User: The target is a bacterial helix-turn-helix conjugative transposon-like domain-containing protein: MKNNRLLPYETIVQAASGEPEAVGTVLQYYRRRIQCAARVNGRIDQDTEDYITQTLLTAIFKFRFGR

The starting binder is a nanobody: QVQLQESGGGLVQPGGSLRLSCAASGFNFSFYVMYWVRQAPEKGLEWVSTISPDGSYIYYKDSVKGRFTVSRDNAKNTLYLQMNSLKPEDAAQYYCAKYSASYIYDSSNLLSGLYRGQGTQVTVSS

In silico complex, binder last:
Amino acid sequence: MKNNRLLPYETIVQAASGEPEAVGTVLQYYRRRIQCAARVNGRIDQDTEDYITQTLLTAIFKFRFGR
Amino acid sequence: QVQLQESGGGLVQPGGSLRLSCAASGFNFSFYVMYWVRQAPEKGLEWVSTISPDGSYIYYKDSVKGRFTVSRDNAKNTLYLQMNSLKPEDAAQYYCAKYSASYIYDSSNLLSGLYRGQGTQVTVSS
Repeated sequence: MKNNRLLPYETIVQAASGEPEAVGTVLQYYRRRIQCAARVNGRIDQDTEDYITQTLLTAIFKFRFGR
Repeated sequence: QVQLQESGGGLVQPGGSLRLSCAASGFNFSFYVMYWVRQAPEKGLEWVSTISPDGSYIYYKDSVKGRFTVSRDNAKNTLYLQMNSLKPEDAAQYYCAKYSASYIYDSSNLLSGLYRGQGTQVTVSS
């Protein structure tokens, strides 16, 4: 049950620069969504979970030069 | 089954160079963001560099930027760290690392939650 609705802009910016603590915060914010998307036959599929996580990280890196 | 094997460490003088390698197996290396982290005696783990799966996004800790270059060869499942202009403060055990969601979600510290190899020692002495 997640109730954090927004990430602070500065946390996203820090994650986009590769900062480990900010990356961790972003991943924990998306934890439940990632796990939900990684379910196969009612169970979290570890390979799918890792793939979604890597895709999210790559997308965050692209975000670096937004306004 | 997942394995990361670091190599290429050694003893160098200040100003010297070393090239570290990390051989990966047991997972689809080309799909993973990869990291270099290091640990000096009596210090915690320290992030050094990050490289995206296709190599198009690369980041460095400020103190190594301009001196270290990370690269990867996805055909050989190998991660590299070229270290130039080495300083005494660069001496550490160097690890290549990757995320696993299960590791990061069970840890209060992002770096300790990364899966790492055994490491390779870099020593810098005059």

How does it sit on the target?

Expert: It lies across a mostly helical surface. Numbering each chain sequentially, rather than by an antibody scheme, CDR1 meets target Asp50, Tyr51 and Gln54, and CDR2 gathers around target Phe61. CDR3 spans target Pro20 to Arg31 and reaches Glu49, while framework Trp47 also rests on Pro20. These structures and the binding effects that follow, however plausible, are predictions rather than measurements.

User: Binder Val33 touches target Leu57 and Phe61, with a backbone hydrogen bond to Gln54, and binder Tyr99 touches target Val23 and Leu27. Is predicted binding better with valine 33 to isoleucine and tyrosine 99 to glycine?

Expert: No, it is predicted to be worse, and no reliable pose emerges. Glycine may leave a hollow, or isoleucine may crowd its neighbours.

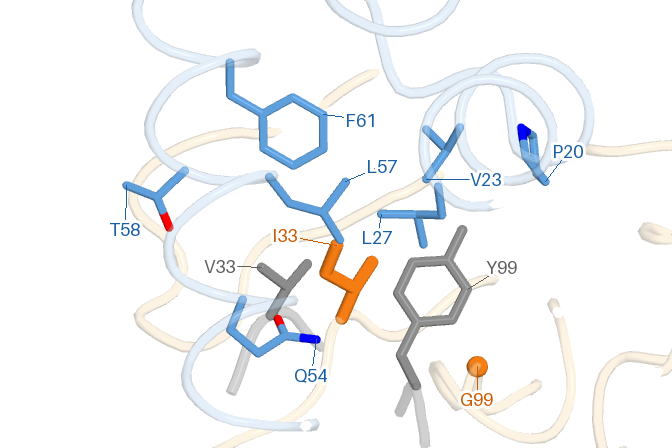
Valine 33 to isoleucine and tyrosine 99 to glycine near target Leu27 and Phe61, with old side chains gray, new ones orange and target residues blue. Dashes in these pictures mark polar contacts in a single prediction; only those that persist from model to model count as bonds in the text.

User: Binder Tyr32 hydrogen-bonds to target Asp50 and leans on Gln54, while Ser107 grazes target Gln28. Are tyrosine 32 to aspartate and serine 107 to asparagine likely to strengthen binding?

Expert: No, they are expected to weaken it. The pose is uncertain, but aspartate could repel the similarly charged target Asp50.

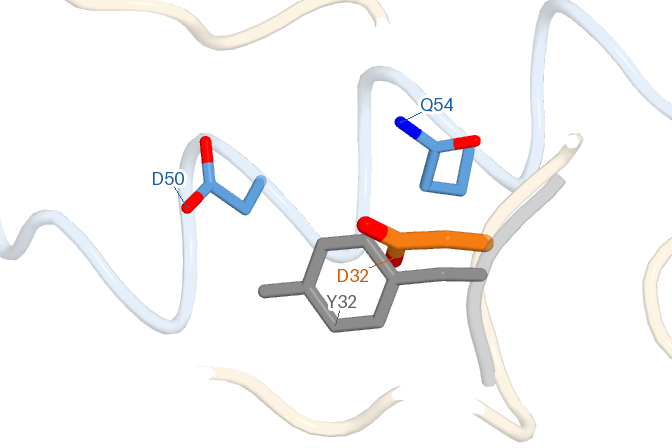
Tyrosine 32 to aspartate beside target Asp50 and Gln54.

User: Would I regret ordering phenylalanine 31 to leucine, serine 100 to tyrosine, leucine 110 to phenylalanine and leucine 111 to aspartate? The originals touch target Tyr51, Asp50 (faintly), Gly24 and Pro20, respectively.

Expert: Probably; predicted binding gets worse. There is no dependable pose to explain it, though a charge against nonpolar target Pro20 may be costly.

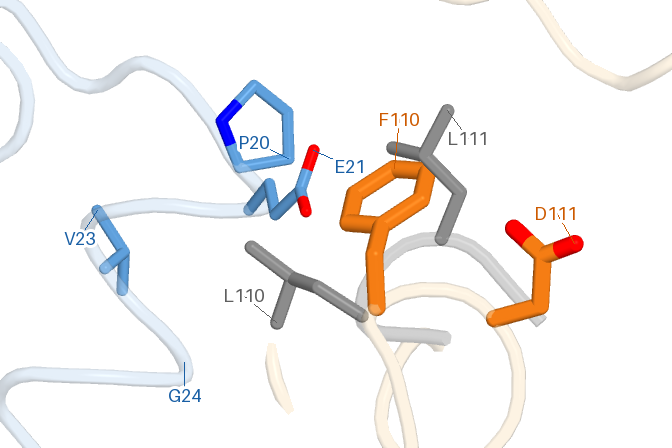
Leucine 110 to phenylalanine and leucine 111 to aspartate near target Pro20 and Gly24.

User: Take tyrosine 32 to leucine, valine 33 to asparagine, serine 100 to histidine and serine 102 to glutamate. The first two originals hold target Gln54, and the serines brush target Asp50 and Gln46. True or false: predicted binding falls below the current lead's.

Expert: True, it is predicted to bind far less well. The placement is unresolved, but asparagine plausibly suits hydrophobic target Leu57 and Phe61 poorly.

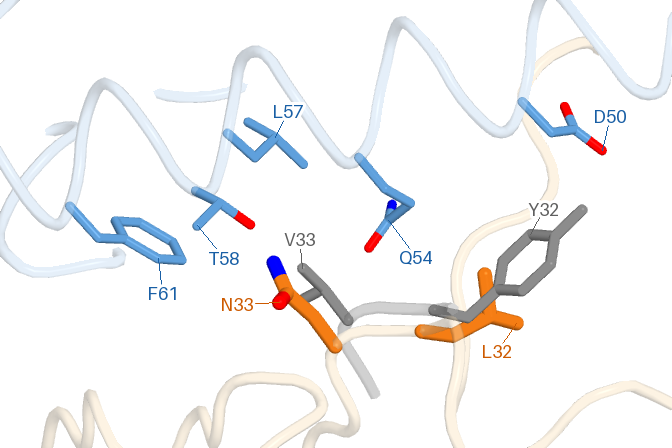
Valine 33 to asparagine and tyrosine 32 to leucine near target Asp50, Gln54 and Leu57.

User: Binder Tyr103 and Ser112 have no lasting target contact. Is modelled binding better with tyrosine 103 to glycine and serine 112 to glutamate?

Expert: No, it is predicted to be about the same. Neither replacement engages the target, which probably explains the tolerance.

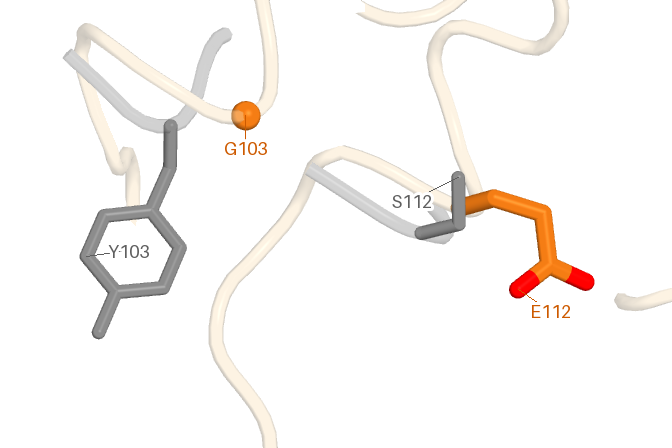
Tyrosine 103 to glycine and serine 112 to glutamate, with no target residue near enough to draw.

User: Binder Thr50 rests on target Phe61, and Tyr105 on target Leu27 and Arg31. Are threonine 50 to serine and tyrosine 105 to leucine likely to strengthen binding?

Expert: No, the prediction is neutral. Serine keeps target Phe61, leucine keeps only Arg31, and binder Pro53 picks up target Thr58, perhaps offsetting the loss.

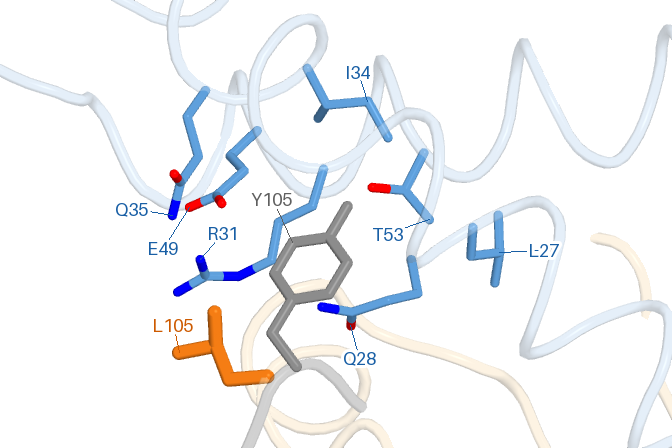
Tyrosine 105 to leucine near target Leu27 and Arg31.

User: Binder Tyr32 and the backbone of Ala101 both hydrogen-bond to target Asp50, and the alanine touches target Glu49. Would I regret tyrosine 32 to arginine with alanine 101 to serine?

Expert: Probably; computed binding worsens, with no trustworthy pose. A positive charge near an acid apparently isn't enough, though either mutation could be responsible.

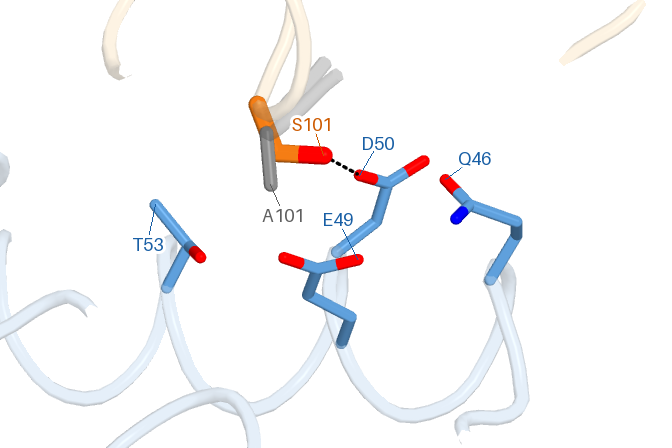
Alanine 101 to serine beside target Glu49 and Asp50.

User: Consider tyrosine 32 to glutamine and leucine 110 to phenylalanine, where the tyrosine holds target Asp50 and Gln54 and the leucine meets Gly24. True or false: modelled binding no longer matches the current lead's.

Expert: True, predicted binding is weaker. Phenylalanine spreads over target Pro20, Val23, Gly24 and Leu27, but glutamine keeps only Gln54, and binder Trp47 and Tyr99 lose some of their original contacts. The larger ring may disturb its neighbours.

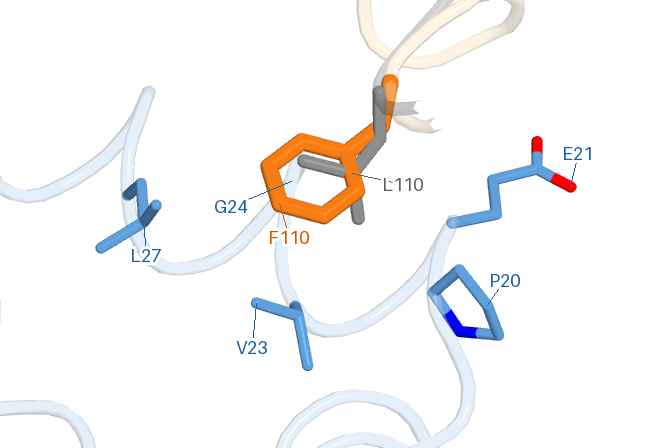
Leucine 110 to phenylalanine among target Pro20, Val23, Gly24 and Leu27.

User: Binder Tyr99 covers target Val23 and Leu27, and Tyr105 covers target Leu27 and Arg31. Is predicted binding better with tyrosine 99 to tryptophan and tyrosine 105 to glycine?

Expert: No, it is computed to be about the same, so the starting design remains the current lead. Tryptophan adds target Pro20 and Gly24, while glycine hardly reaches Arg31. Gain and loss may cancel.

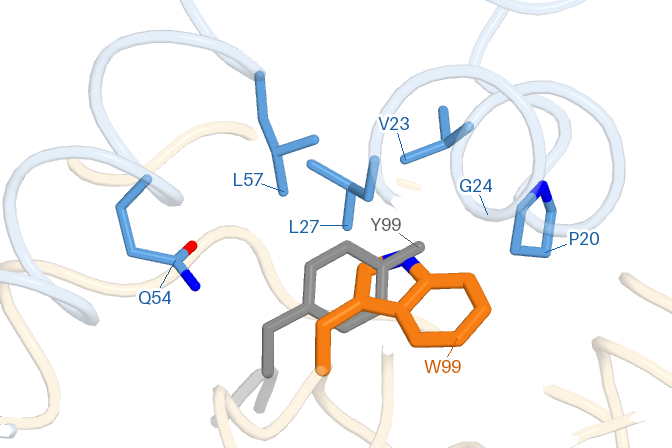
Tyrosine 99 to tryptophan near target Pro20, Val23 and Leu27.

User: For those same tyrosines around target Leu27, are tyrosine 99 to leucine and tyrosine 105 to tryptophan likely to strengthen binding?

Expert: Yes, predicted binding improves, and this variant becomes the current lead. Leu99 touches target Leu27 and Leu57, with a backbone hydrogen bond to Gln54. Trp105 lies against target Leu27, Gln28 and Ile34 and hydrogen-bonds with Arg31 and Glu49. Its broad ring and NH donor seem suited to this partly oily, partly charged patch, although either mutation may supply the gain.

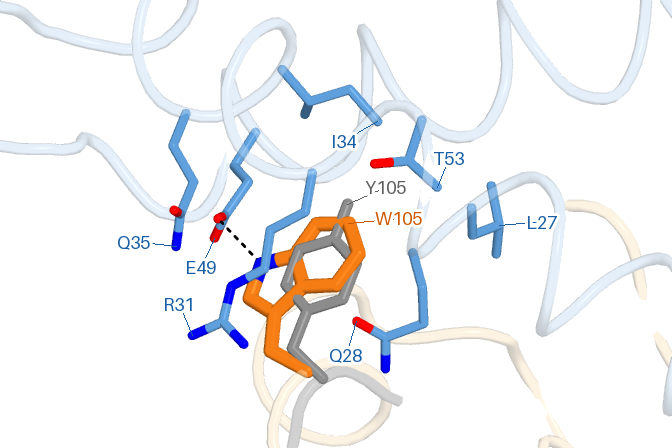
Tyrosine 105 to tryptophan among target Leu27, Arg31, Ile34 and Glu49.

User: Binder Trp105 now fills that patch, and Ala101 sits against target Glu49 and Thr53. Would I regret alanine 101 to tyrosine with tryptophan 105 to asparagine?

Expert: Probably; predicted binding gets much worse. Tyrosine reaches target Ile34 but loses the backbone bond to Asp50, and asparagine only skims Gln28. The new ring apparently cannot stand in for the tryptophan.

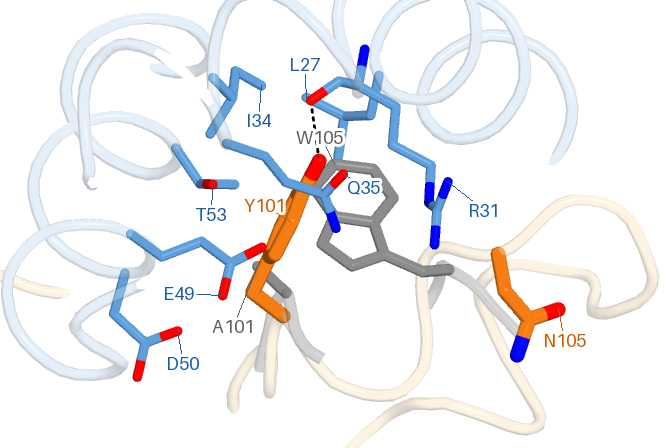
Alanine 101 to tyrosine and tryptophan 105 to asparagine near target Ile34 and Glu49.

User: Take tyrosine 32 to leucine, alanine 101 to arginine, tryptophan 105 to aspartate and leucine 111 to glutamine. The first two originals bond to target Asp50, the tryptophan to Arg31 and Glu49, and the leucine touches Pro20. True or false: expected binding drops below the current lead's.

Expert: True, the predicted drop is large. Arginine forms salt bridges with target Glu49 and Asp50, and aspartate with Arg31, but glutamine lets go of Pro20 and the pose shifts. Charge pairs probably fail to repay the lost packing.

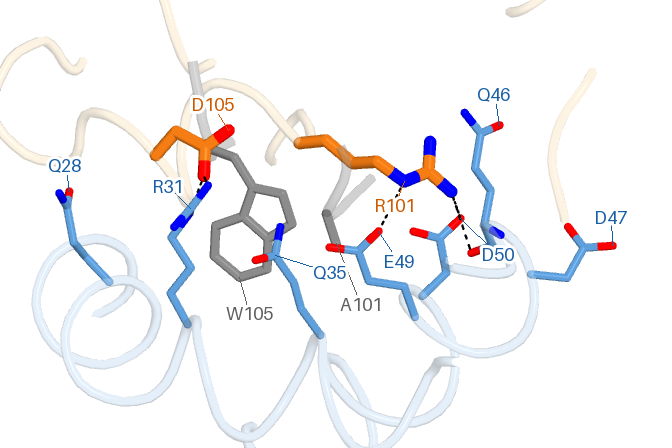
Tryptophan 105 to aspartate and alanine 101 to arginine near target Arg31, Glu49 and Asp50.

User: Is predicted binding better with phenylalanine 31 to arginine, alanine 101 to serine, isoleucine 104 to glycine and tryptophan 105 to tyrosine? Their present target partners include Tyr51, Asp50, Gln28 and Arg31, respectively.

Expert: No, it is modelled as worse. The first three replacements make only glancing contact, tyrosine keeps target Arg31 and Glu49 without hydrogen bonds, and binder Leu99 loses its hold. Several losses probably add up.

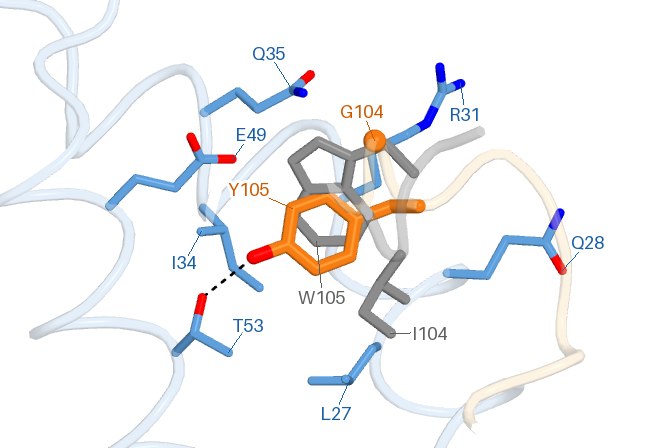
Tryptophan 105 to tyrosine and isoleucine 104 to glycine near target Gln28, Arg31 and Glu49.

User: Are tyrosine 57 to asparagine, leucine 99 to tyrosine, serine 102 to arginine and isoleucine 104 to valine likely to strengthen binding? On the target, the tyrosine touches Phe61 and Lys62, the leucine Leu27, Gln54 and Leu57, and the isoleucine Gln28, while the serine grazes Gln46, Glu49 and Asp50.

Expert: No, they are predicted to weaken it greatly. Asparagine keeps only target Phe61, tyrosine loses Gln54 and Leu57, arginine just brushes Gln46, and valine retains Gln28. Poorer fit at binder position 99 may contribute, but the contacts don't explain so large a fall.

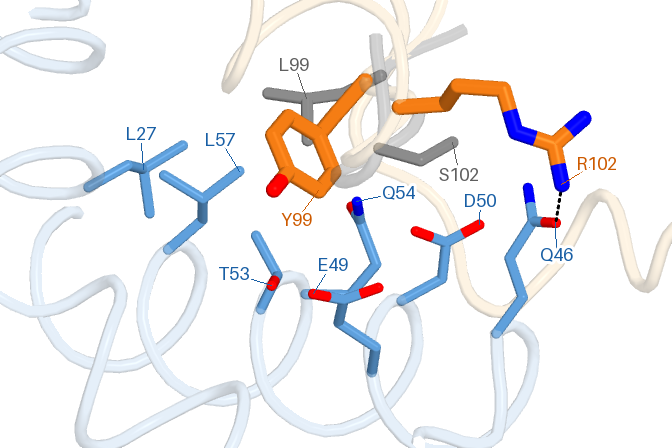
Leucine 99 to tyrosine and serine 102 to arginine near target Leu27, Gln46 and Leu57.

User: Binder Leu99 sits on target Leu27 and Leu57, and Ala101 on target Glu49 and Thr53. Would I regret leucine 99 to serine with alanine 101 to serine?

Expert: Probably; modelled binding declines. The serines hydrogen-bond to target Gln54, Glu49 and Asp50, but packing against both target leucines disappears. Bonds that water could equally supply are likely a poor trade for buried nonpolar surface.

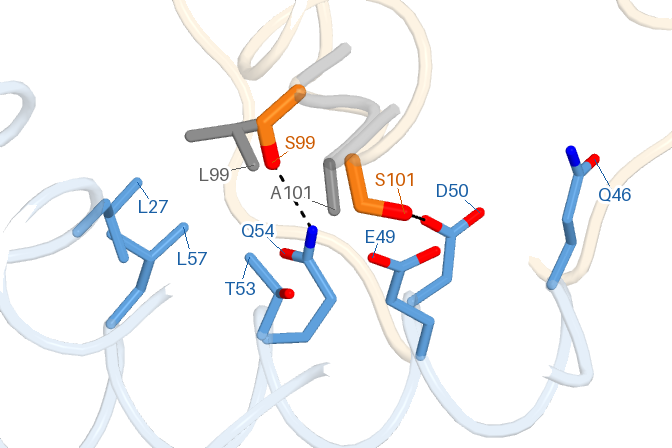
Alanine 101 to serine and leucine 99 to serine near target Glu49, Asp50 and Gln54.

User: Consider phenylalanine 31 to isoleucine, tyrosine 32 to leucine, leucine 110 to valine and leucine 111 to aspartate. The aromatics cover target Asp50, Tyr51 and Gln54, and both leucines meet target Pro20. True or false: computed binding falls short of the current lead's.

Expert: True, it is predicted to fall far short, with no convincing pose. Trimming two patches while adding a charge may remove too much hydrophobic contact.

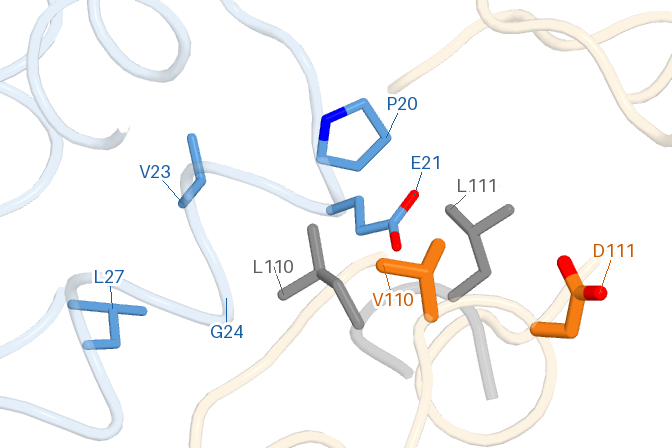
Leucine 110 to valine and leucine 111 to aspartate near target Pro20, Glu21 and Val23.

User: Is predicted binding better with tyrosine 57 to asparagine, serine 102 to glutamine, isoleucine 104 to leucine and asparagine 109 to serine? Binder Tyr57 touches target Phe61 and Lys62, Ser102 grazes target Gln46 and nearby acids, Ile104 bonds to target Gln28, and Asn109 has no steady partner.

Expert: Yes, it is predicted to be far better, making this the current lead. Asn57 hydrogen-bonds to target Lys62 and the Phe61 backbone, and binder Ser56 also bonds to that lysine. Gln102 touches target Gln46 and bonds to Glu49, Leu104 adds target Leu27, and Ser109 skims target Glu21, although binder Tyr32 releases target Asp50. Asn57 also appears in a much poorer variant, without these bonds, so the gain seems to depend on the combination.

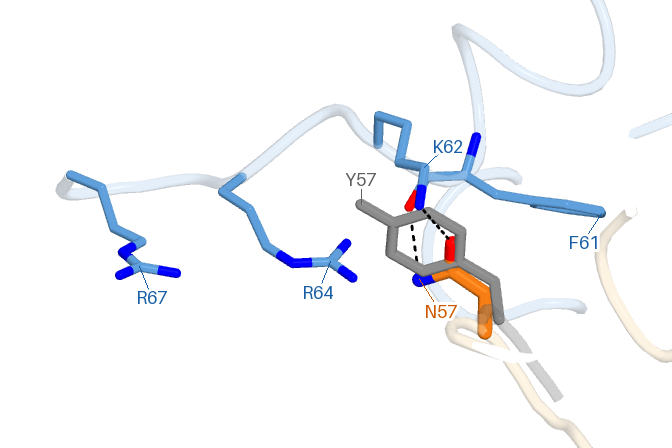
Tyrosine 57 to asparagine beside target Phe61 and Lys62.

User: Binder Phe31 rests on target Tyr51 and Gln54, while Tyr35 lightly meets target Val23, Leu57 and Phe61. Are phenylalanine 31 to valine and tyrosine 35 to methionine likely to strengthen binding?

Expert: No, they are expected to weaken it. Valine scarcely reaches target Gln54, methionine makes no lasting contact, and binder Asn57 loses its bond to target Phe61. The rings may help seat the binder.

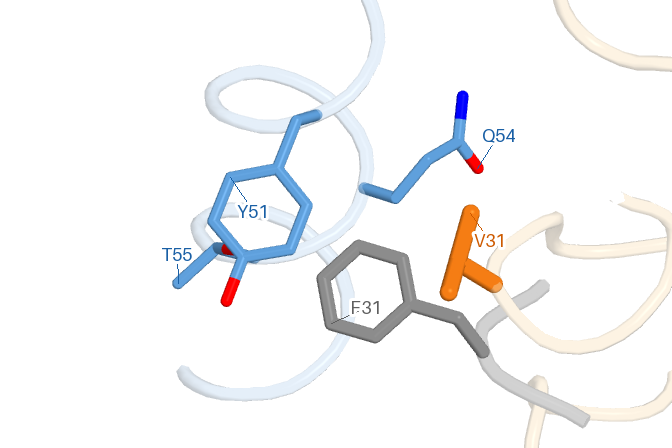
Phenylalanine 31 to valine near target Tyr51 and Gln54.

User: Binder Asn57 bonds to target Phe61 and Lys62, and Gln102 to target Glu49. Would I regret asparagine 57 to phenylalanine with glutamine 102 to asparagine?

Expert: Probably; predicted binding worsens. Phenylalanine touches both partners without hydrogen bonds, binder Ser56 loses target Lys62, and asparagine seems too short for target Glu49. Binder Tyr32 regains target Asp50, apparently without making up the difference.

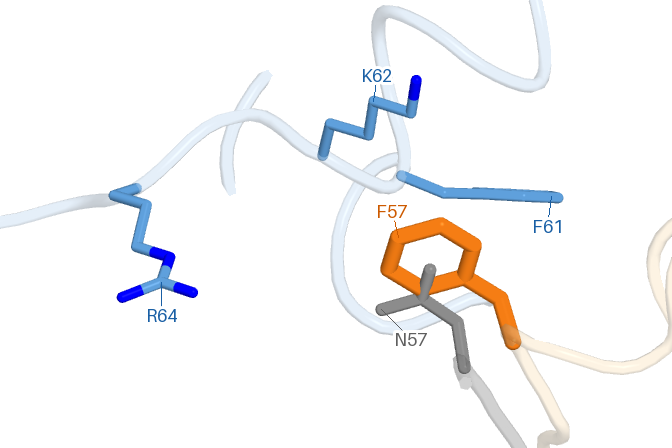
Asparagine 57 to phenylalanine beside target Phe61 and Lys62.

User: Which design comes out best overall?

Expert: The current lead, predicted to bind far better than the start. It carries tyrosine 57 to asparagine, tyrosine 99 to leucine, serine 102 to glutamine, isoleucine 104 to leucine, tyrosine 105 to tryptophan and asparagine 109 to serine, and its interface is confidently modelled.

Its sequence is: QVQLQESGGGLVQPGGSLRLSCAASGFNFSFYVMYWVRQAPEKGLEWVSTISPDGSNIYYKDSVKGRFTVSRDNAKNTLYLQMNSLKPEDAAQYYCAKLSAQYLWDSSSLLSGLYRGQGTQVTVSS

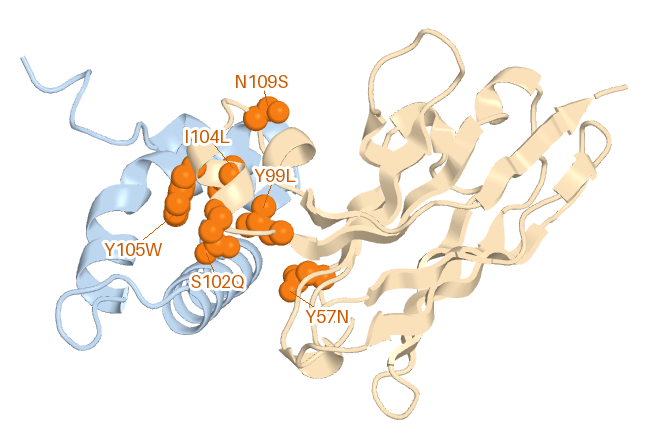
The whole final complex, with the target pale blue, the binder pale orange and side chains that differ from the start as orange spheres.

User: What does this target want from a binder?

Expert: The predictions favor hydrophobic packing edged with well-placed hydrogen bonds, though no mutation here is isolated. For packing, they favor binder Trp105 against target Leu27, Arg31 and Ile34, aromatics at 31 and 32 over target Tyr51 and Gln54, Val33 and Tyr59 around target Phe61, and leucines at 104 and 110 along the target helix from Pro20 to Gln28. Binder Leu99 accompanies the gains, though it is not a main contact in the final model.

For hydrogen bonding, they favor a small Ala101 with its backbone bond to target Asp50, Gln102 long enough to reach target Glu49, and Asn57 with Ser56 at target Lys62, where binder Asp54 adds a salt bridge.

They disfavor variants with small polar residues at binder positions 33, 99 or 105, aspartate at 111, lost CDR1 rings, or salt bridges gained at the expense of packing.